The binder covered a largely hydrophobic surface of helices, strands and loops, edged with charged side chains, on a bacterial bifunctional deaminase-reductase C-terminal domain-containing protein. All structures and binding effects described here were predicted by a model, and none was measured experimentally.

Target sequence: MAKLINIDIVSLDGRVNDENGKFGWAEPIEEVHRFMNDLDREIGTHLYGRRLYEVMSFWETAHEDPAAPDYVLDYSEIWRSSDKIVYSSTLTEPRTARTRIEPTFDPEAVRALKESSTRDLAIGGATLAGEAYRAGLIDEVGLLICPVIVGGGTRALQGGVRRDLTLIDQRTFSKGTIFARYRVDG

Starting binder sequence: MDEREEREERREERERIREEIRDLYRKLFGFPNIFFGDDDDDDDEDSKGYKLFKELKRELKRLRKELKKL

The 70-residue minibinder had two helices joined by an acidic loop. Each round altered the current lead, initially the starting design.

## Round 1: positions 42 and 45

Asp42 to Glu with Glu45 to Lys was computed to be neutral, and neither was retained. In the binder's loop, Glu42 preserved the salt bridge to target Arg51, as suited an exchange of one acid for another. Glu45 had only grazed that arginine, and lysine found no steady partner.

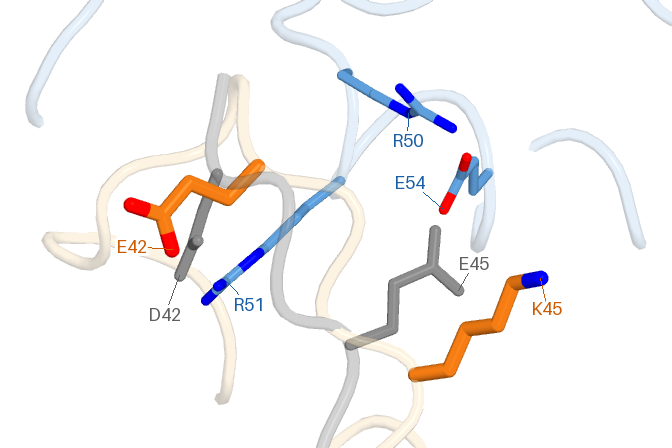
Asp42 to Glu and Glu45 to Lys, with old side chains in gray, new ones in orange, and target Arg50, Arg51 and Glu54 in blue. Here and below, any dashes link polar atoms that lie close in one sampled model; a bond that most other predictions lack is treated as absent in the text.

## Round 2: position 38

Asp38 to Met was expected to reduce affinity and was discarded. This loop aspartate had made only marginal contact with target Arg51 and Thr127. The variant could not be placed reliably on the target, so its contacts offered no explanation.

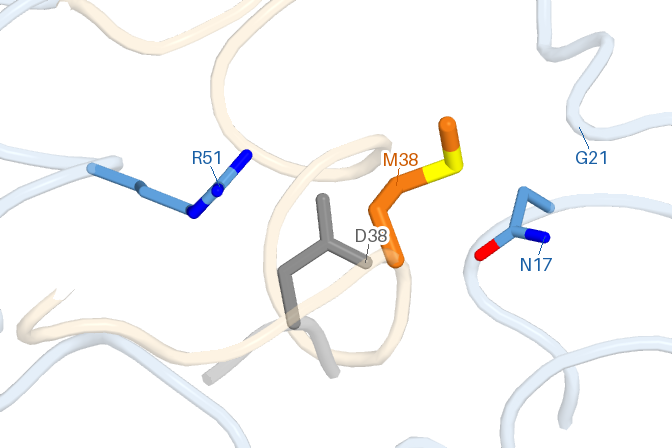
Asp38 to Met, shown with target Asn17, Gly21 and Arg51.

## Round 3: positions 32 and 34

With Pro32 to Ser and Ile34 to Leu, the design was expected to be a stronger binder and became the current lead. In the first helix, Pro32 had rested against target Leu52, Val55 and Met56, whereas serine met target Trp59 and hydrogen-bonded to it. Ile34 had touched target Phe23 and made a backbone hydrogen bond to Asn17. Leucine lost that bond but spread across target Ile9, Val16, Phe23, Trp25 and Ala26. Either the new polar pairing or the broader hydrophobic burial could have produced the gain.

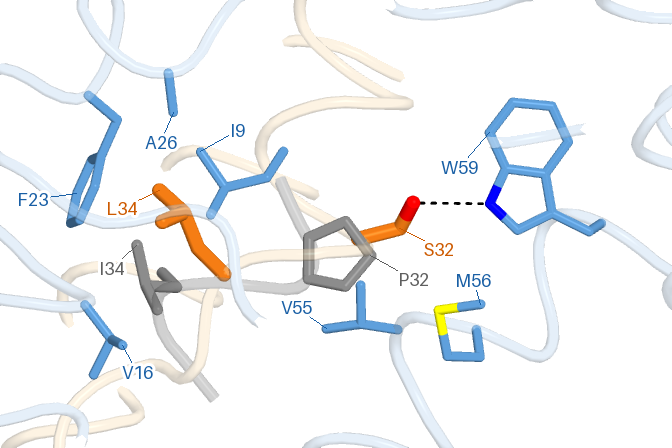
Pro32 to Ser and Ile34 to Leu with target Ile9, Val16, Phe23 and Trp59, the old binder superposed on the new pose.

## Round 4: position 36

Phe36 to Gln was level by the score and was not adopted. Late in the first helix, the phenyl ring had lain against target Phe23 and Val55. Glutamine instead contacted target Val16 and Gly125, hydrogen-bonded to the Gly125 backbone and paired its own backbone with that of Ala126. These gains may have been offset by the loss of binder Ser32's contacts with target Trp59.

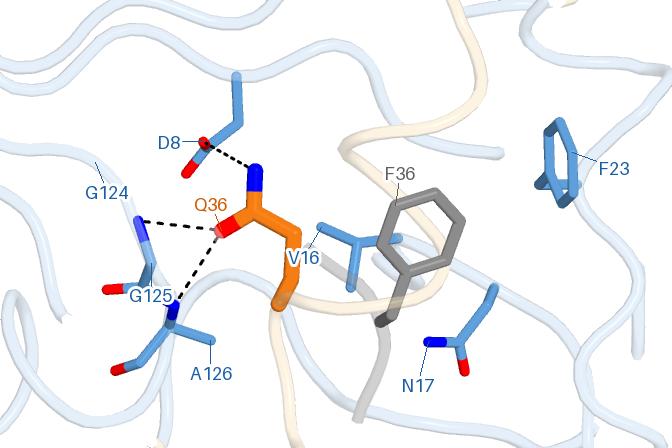
Phe36 to Gln, shown with target Val16, Phe23, Gly125 and Ala126.

## Round 5: position 36

Phe36 to Tyr was expected to leave affinity about the same, so phenylalanine stayed. Tyrosine lay against target Asp8, Val16, Leu52, Gly124 and Gly125, with a main-chain hydrogen bond to Ala126. Binder Asn33 gained bonds to the target backbone, while binder Ser32 again lost target Trp59, suggesting a trade between comparable arrangements.

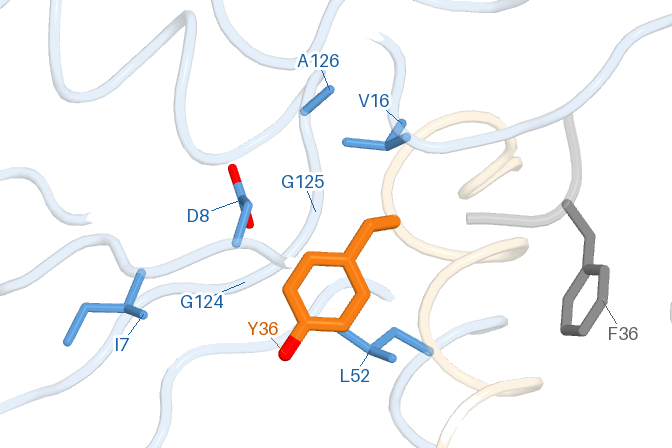
Phe36 to Tyr with target Asp8, Val16, Leu52 and Ala126, the old binder superposed on the new pose.

## Round 6: positions 35 and 53

The combination of Phe35 to Leu and Phe53 to Val was computed to be unfavorable and was dropped. Leu35 kept target Val16, lost Gly125 and added a backbone hydrogen bond to Asn17. In the second helix, Val53 still reached target Val55 and Phe58. The smaller side chains may have buried less surface, but their effects were not separated.

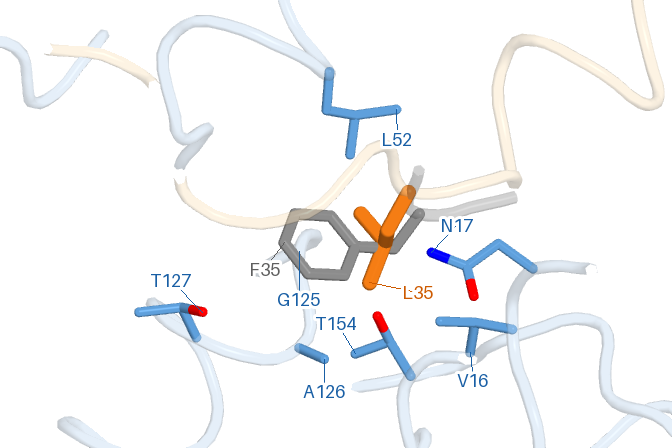
Phe35 to Leu, shown with target Val16, Asn17 and Gly125.

## Round 7: position 26

Arg26 to Leu was expected to enhance affinity and joined the current lead. This first-helix arginine had formed a salt bridge with target Glu27. Leucine still touched Glu27 and also reached target His33 and Tyr71. Nonpolar packing against those rings was apparently worth more than the ion pair.

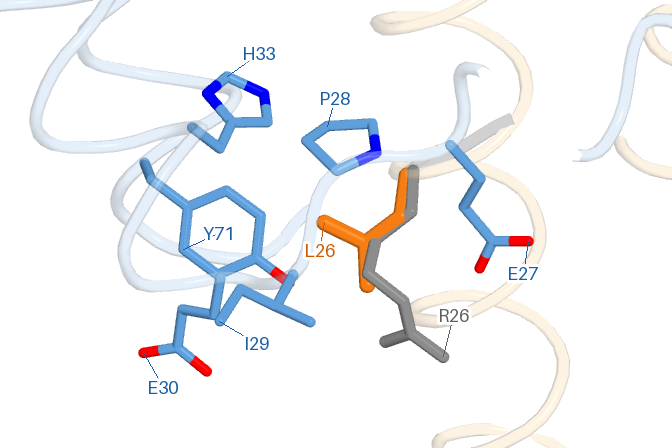
Arg26 to Leu, shown with target Glu27, His33 and Tyr71.

## Round 8: positions 25 and 29

Tyr25 to Phe with Phe29 to Gln was far inferior by the score and was rejected. In the first helix, Tyr25 had nestled among target Phe58, Ala68, Pro69 and Val72 and hydrogen-bonded to Asp65. Phe29 had contacted target Pro28, His33, Met36, Trp59 and Tyr75. No dependable complex was predicted for the variant. Removing the hydroxyl, putting an amide in a mostly hydrophobic pocket, or both could have been responsible.

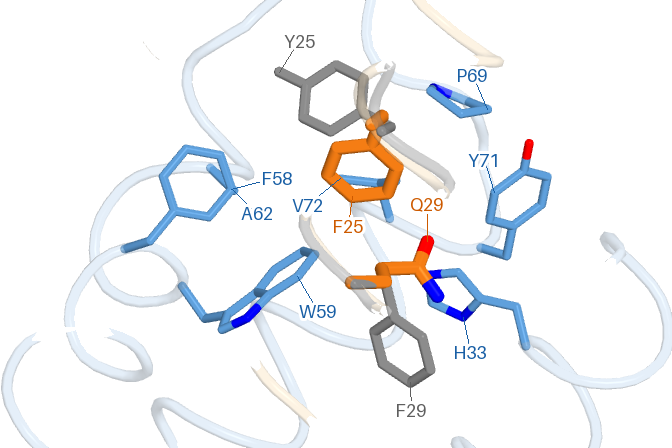
Tyr25 to Phe and Phe29 to Gln with target His33, Phe58, Trp59 and Val72, the variant superposed on the earlier pose.

## Round 9: positions 25 and 35

A variant carrying Tyr25 to Met and Phe35 to Tyr was expected to be a much weaker binder and was set aside. Its position on the target was uncertain. Methionine lacked both the ring and the hydroxyl that had bonded to target Asp65, while Tyr35 added a polar group where phenylalanine had met target Val16, Gly125, Ala126 and Thr154. A second large loss involving Tyr25 suggested its importance without proving it.

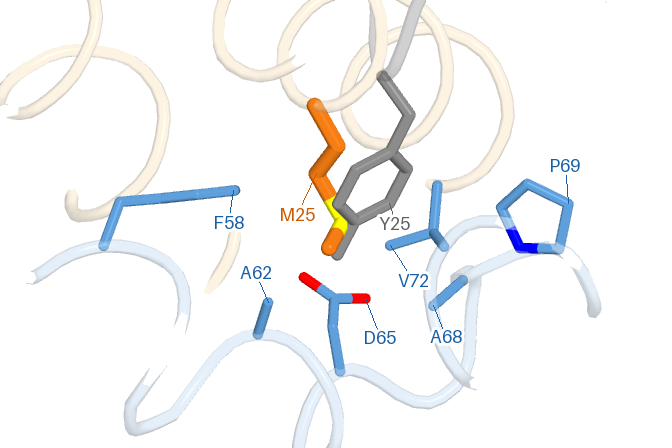
Tyr25 to Met, shown with target Phe58, Asp65, Pro69 and Val72.

## Round 10: positions 26 and 35

Leu26 to Arg together with Phe35 to Ile was expected to reduce affinity, and the current lead stood. Arginine recovered its salt bridge to target Glu27 but gave up His33 and Tyr71. Ile35 kept target Val16, Gly125 and Ala126, added a main-chain bond to Val16 and lost Thr154. Undoing round 7 could by itself have explained the decline.

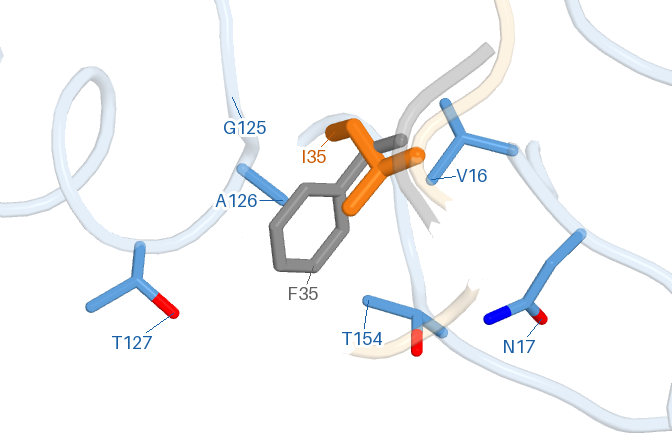
Phe35 to Ile, shown with target Val16, Gly125, Ala126 and Thr154.

## Round 11: positions 23 and 35

Asp23 to Glu and Phe35 to Leu were together computed to be neutral and were not kept. Either acid at position 23 only brushed target Glu27. Leu35 gave up the ring's packing and merely grazed target Leu52, so that packing seemed dispensable. This cast suspicion on Val53 in round 6, although the backgrounds differed.

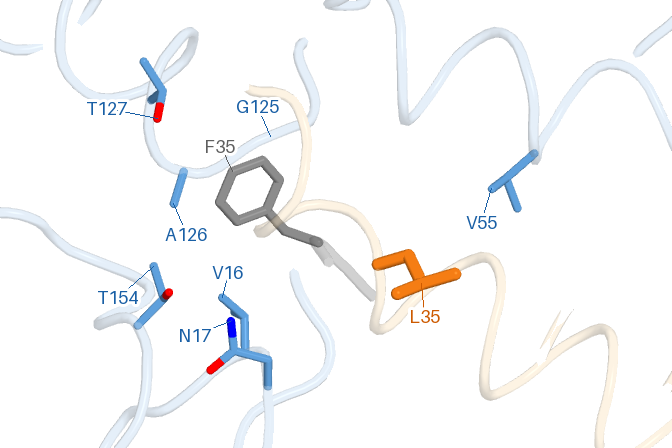
Phe35 to Leu, shown with target Val16, Val55, Gly125 and Thr154.

## Round 12: position 50

Little change in affinity was expected from Tyr50 to Phe, and tyrosine remained. Both rings reached from the second helix to target Val55, and phenylalanine also touched Glu54. The hydroxyl appeared to contribute little.

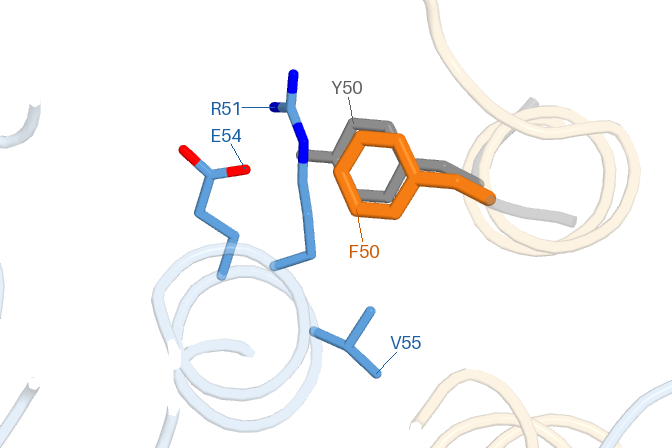
Tyr50 to Phe, shown with target Arg51, Glu54 and Val55.

## Round 13: positions 22 and 32

Arg22 to Met plus Ser32 to Glu was computed to be strongly unfavorable and was discarded. Met22 preserved the first helix's contact with target Pro69. Glu32 lost the hydrogen bond to target Trp59 and lay against Met56, while binder residues 33 to 36 shifted their contacts. A larger, charged side chain in hydrophobic surroundings was the likelier cause, though it was not tested alone.

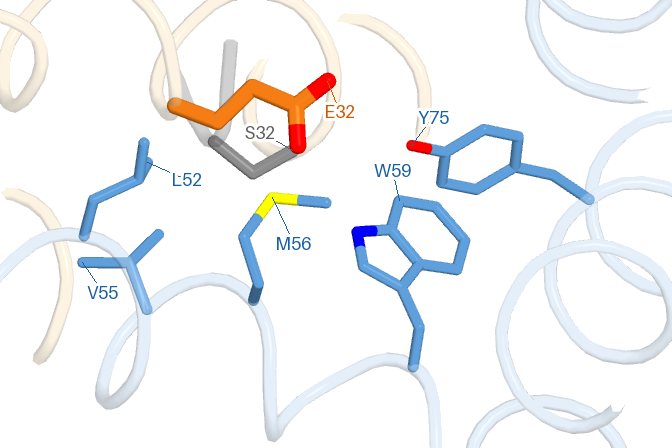
Ser32 to Glu, shown with target Val55, Met56 and Trp59.

## Round 14: positions 27 and 44

By the score, Lys27 to Leu with Asp44 to Ala roughly matched the current lead and did not replace it. Leu27 stayed against target Glu27 without lysine's salt bridge, and loop position 44 lost only a faint contact with target Arg51. New interactions, including a salt bridge from binder Asp46 to that arginine, may have compensated.

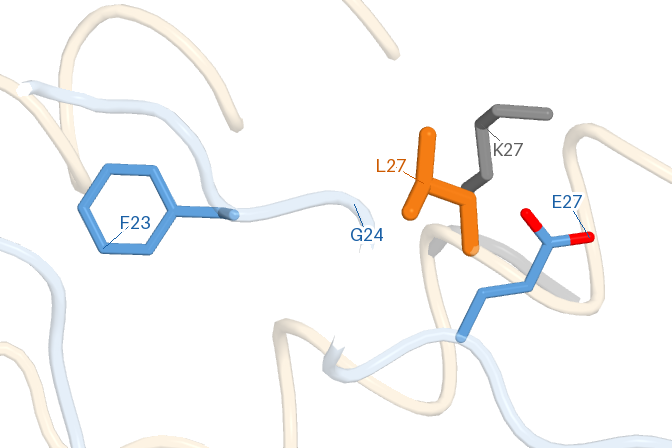
Lys27 to Leu, shown with target Phe23, Gly24 and Glu27.

## Round 15: positions 27 and 41

Pairing Lys27 to Phe with Asp41 to Glu was inferior by the score, and neither was carried forward. Phe27 contacted target Phe23, Gly24 and Glu27 but could form no salt bridge, and binder Ser32 lost its packing against target Trp59. Loop position 41 remained peripheral. Since losing the salt bridge had been tolerated in round 14, the ring's bulk was a possible cause.

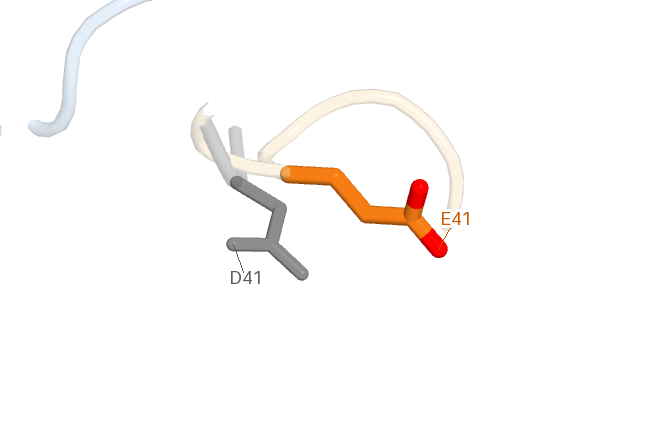
Asp41 to Glu, with no target residue near enough to be drawn.

## Round 16: positions 38 and 49

Asp38 to Met with Gly49 to Leu was superior by the score, and both were kept. Asp38 had scarcely reached target Thr154, whereas methionine settled against Val16 and Asn17 and formed a main-chain hydrogen bond with Ala126. In the second helix, Leu49 packed against target Phe23, which glycine had only skimmed. Met38 alone had been unfavorable in round 2, so any benefit from it presumably depended on Leu49 or the intervening substitutions.

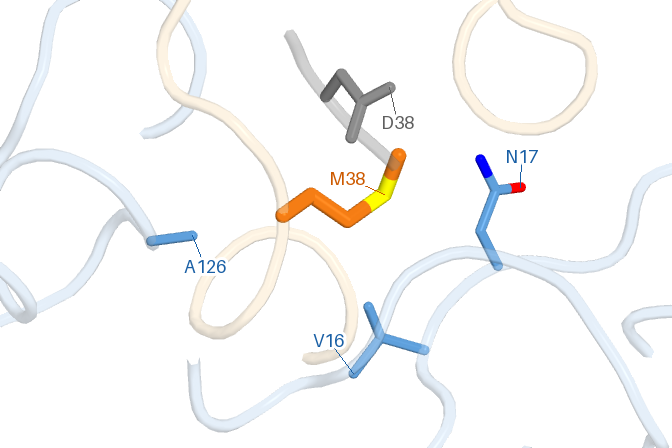
Asp38 to Met with target Val16, Asn17 and Ala126, the old binder superposed on the new pose.

## The resulting design

The best design combined Arg26 to Leu, Pro32 to Ser, Ile34 to Leu, Asp38 to Met and Gly49 to Leu. It was expected to be a much stronger binder than the starting design, and its interface was predicted with confidence.

Final binder sequence: MDEREEREERREERERIREEIRDLYLKLFGFSNLFFGMDDDDDDEDSKLYKLFKELKRELKRLRKELKKL

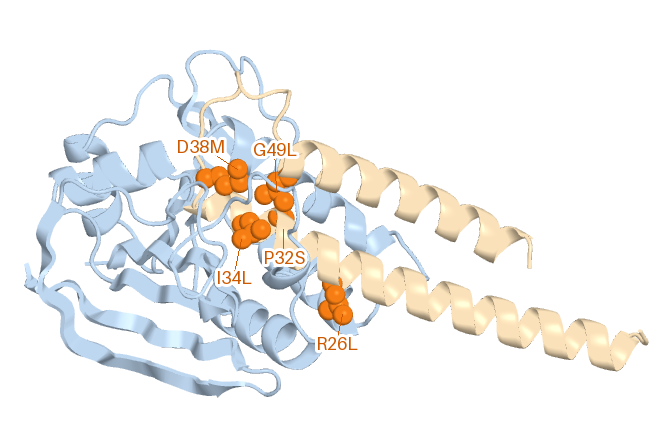
The whole final complex, with the target in pale blue, the binder in pale orange and the substituted side chains as orange spheres.

## What the predictions favored

The predictions favored retaining two aromatic binder residues, Tyr25 against target Phe58 and Asp65, and Phe29 among target Met36, Trp59 and Tyr75, although both were altered only in double substitutions. The clearest single preference was for leucine over arginine at binder position 26, beside target His33 and Tyr71. The other gains came in pairs: a small hydrogen-bonding Ser32 with a hydrophobic Leu34, and then nonpolar Met38 and Leu49 over target Val16 and Phe23.

Binder positions 36 and 50 tolerated the alternatives tried, and adjusting loop charges at 42, 44 and 45 brought no predicted gain. The designs to avoid, on the evidence of paired substitutions, were those that replaced Tyr25 or Phe29, put a charge at position 32, placed a bulky ring at 27, or shrank Phe35 and Phe53 together.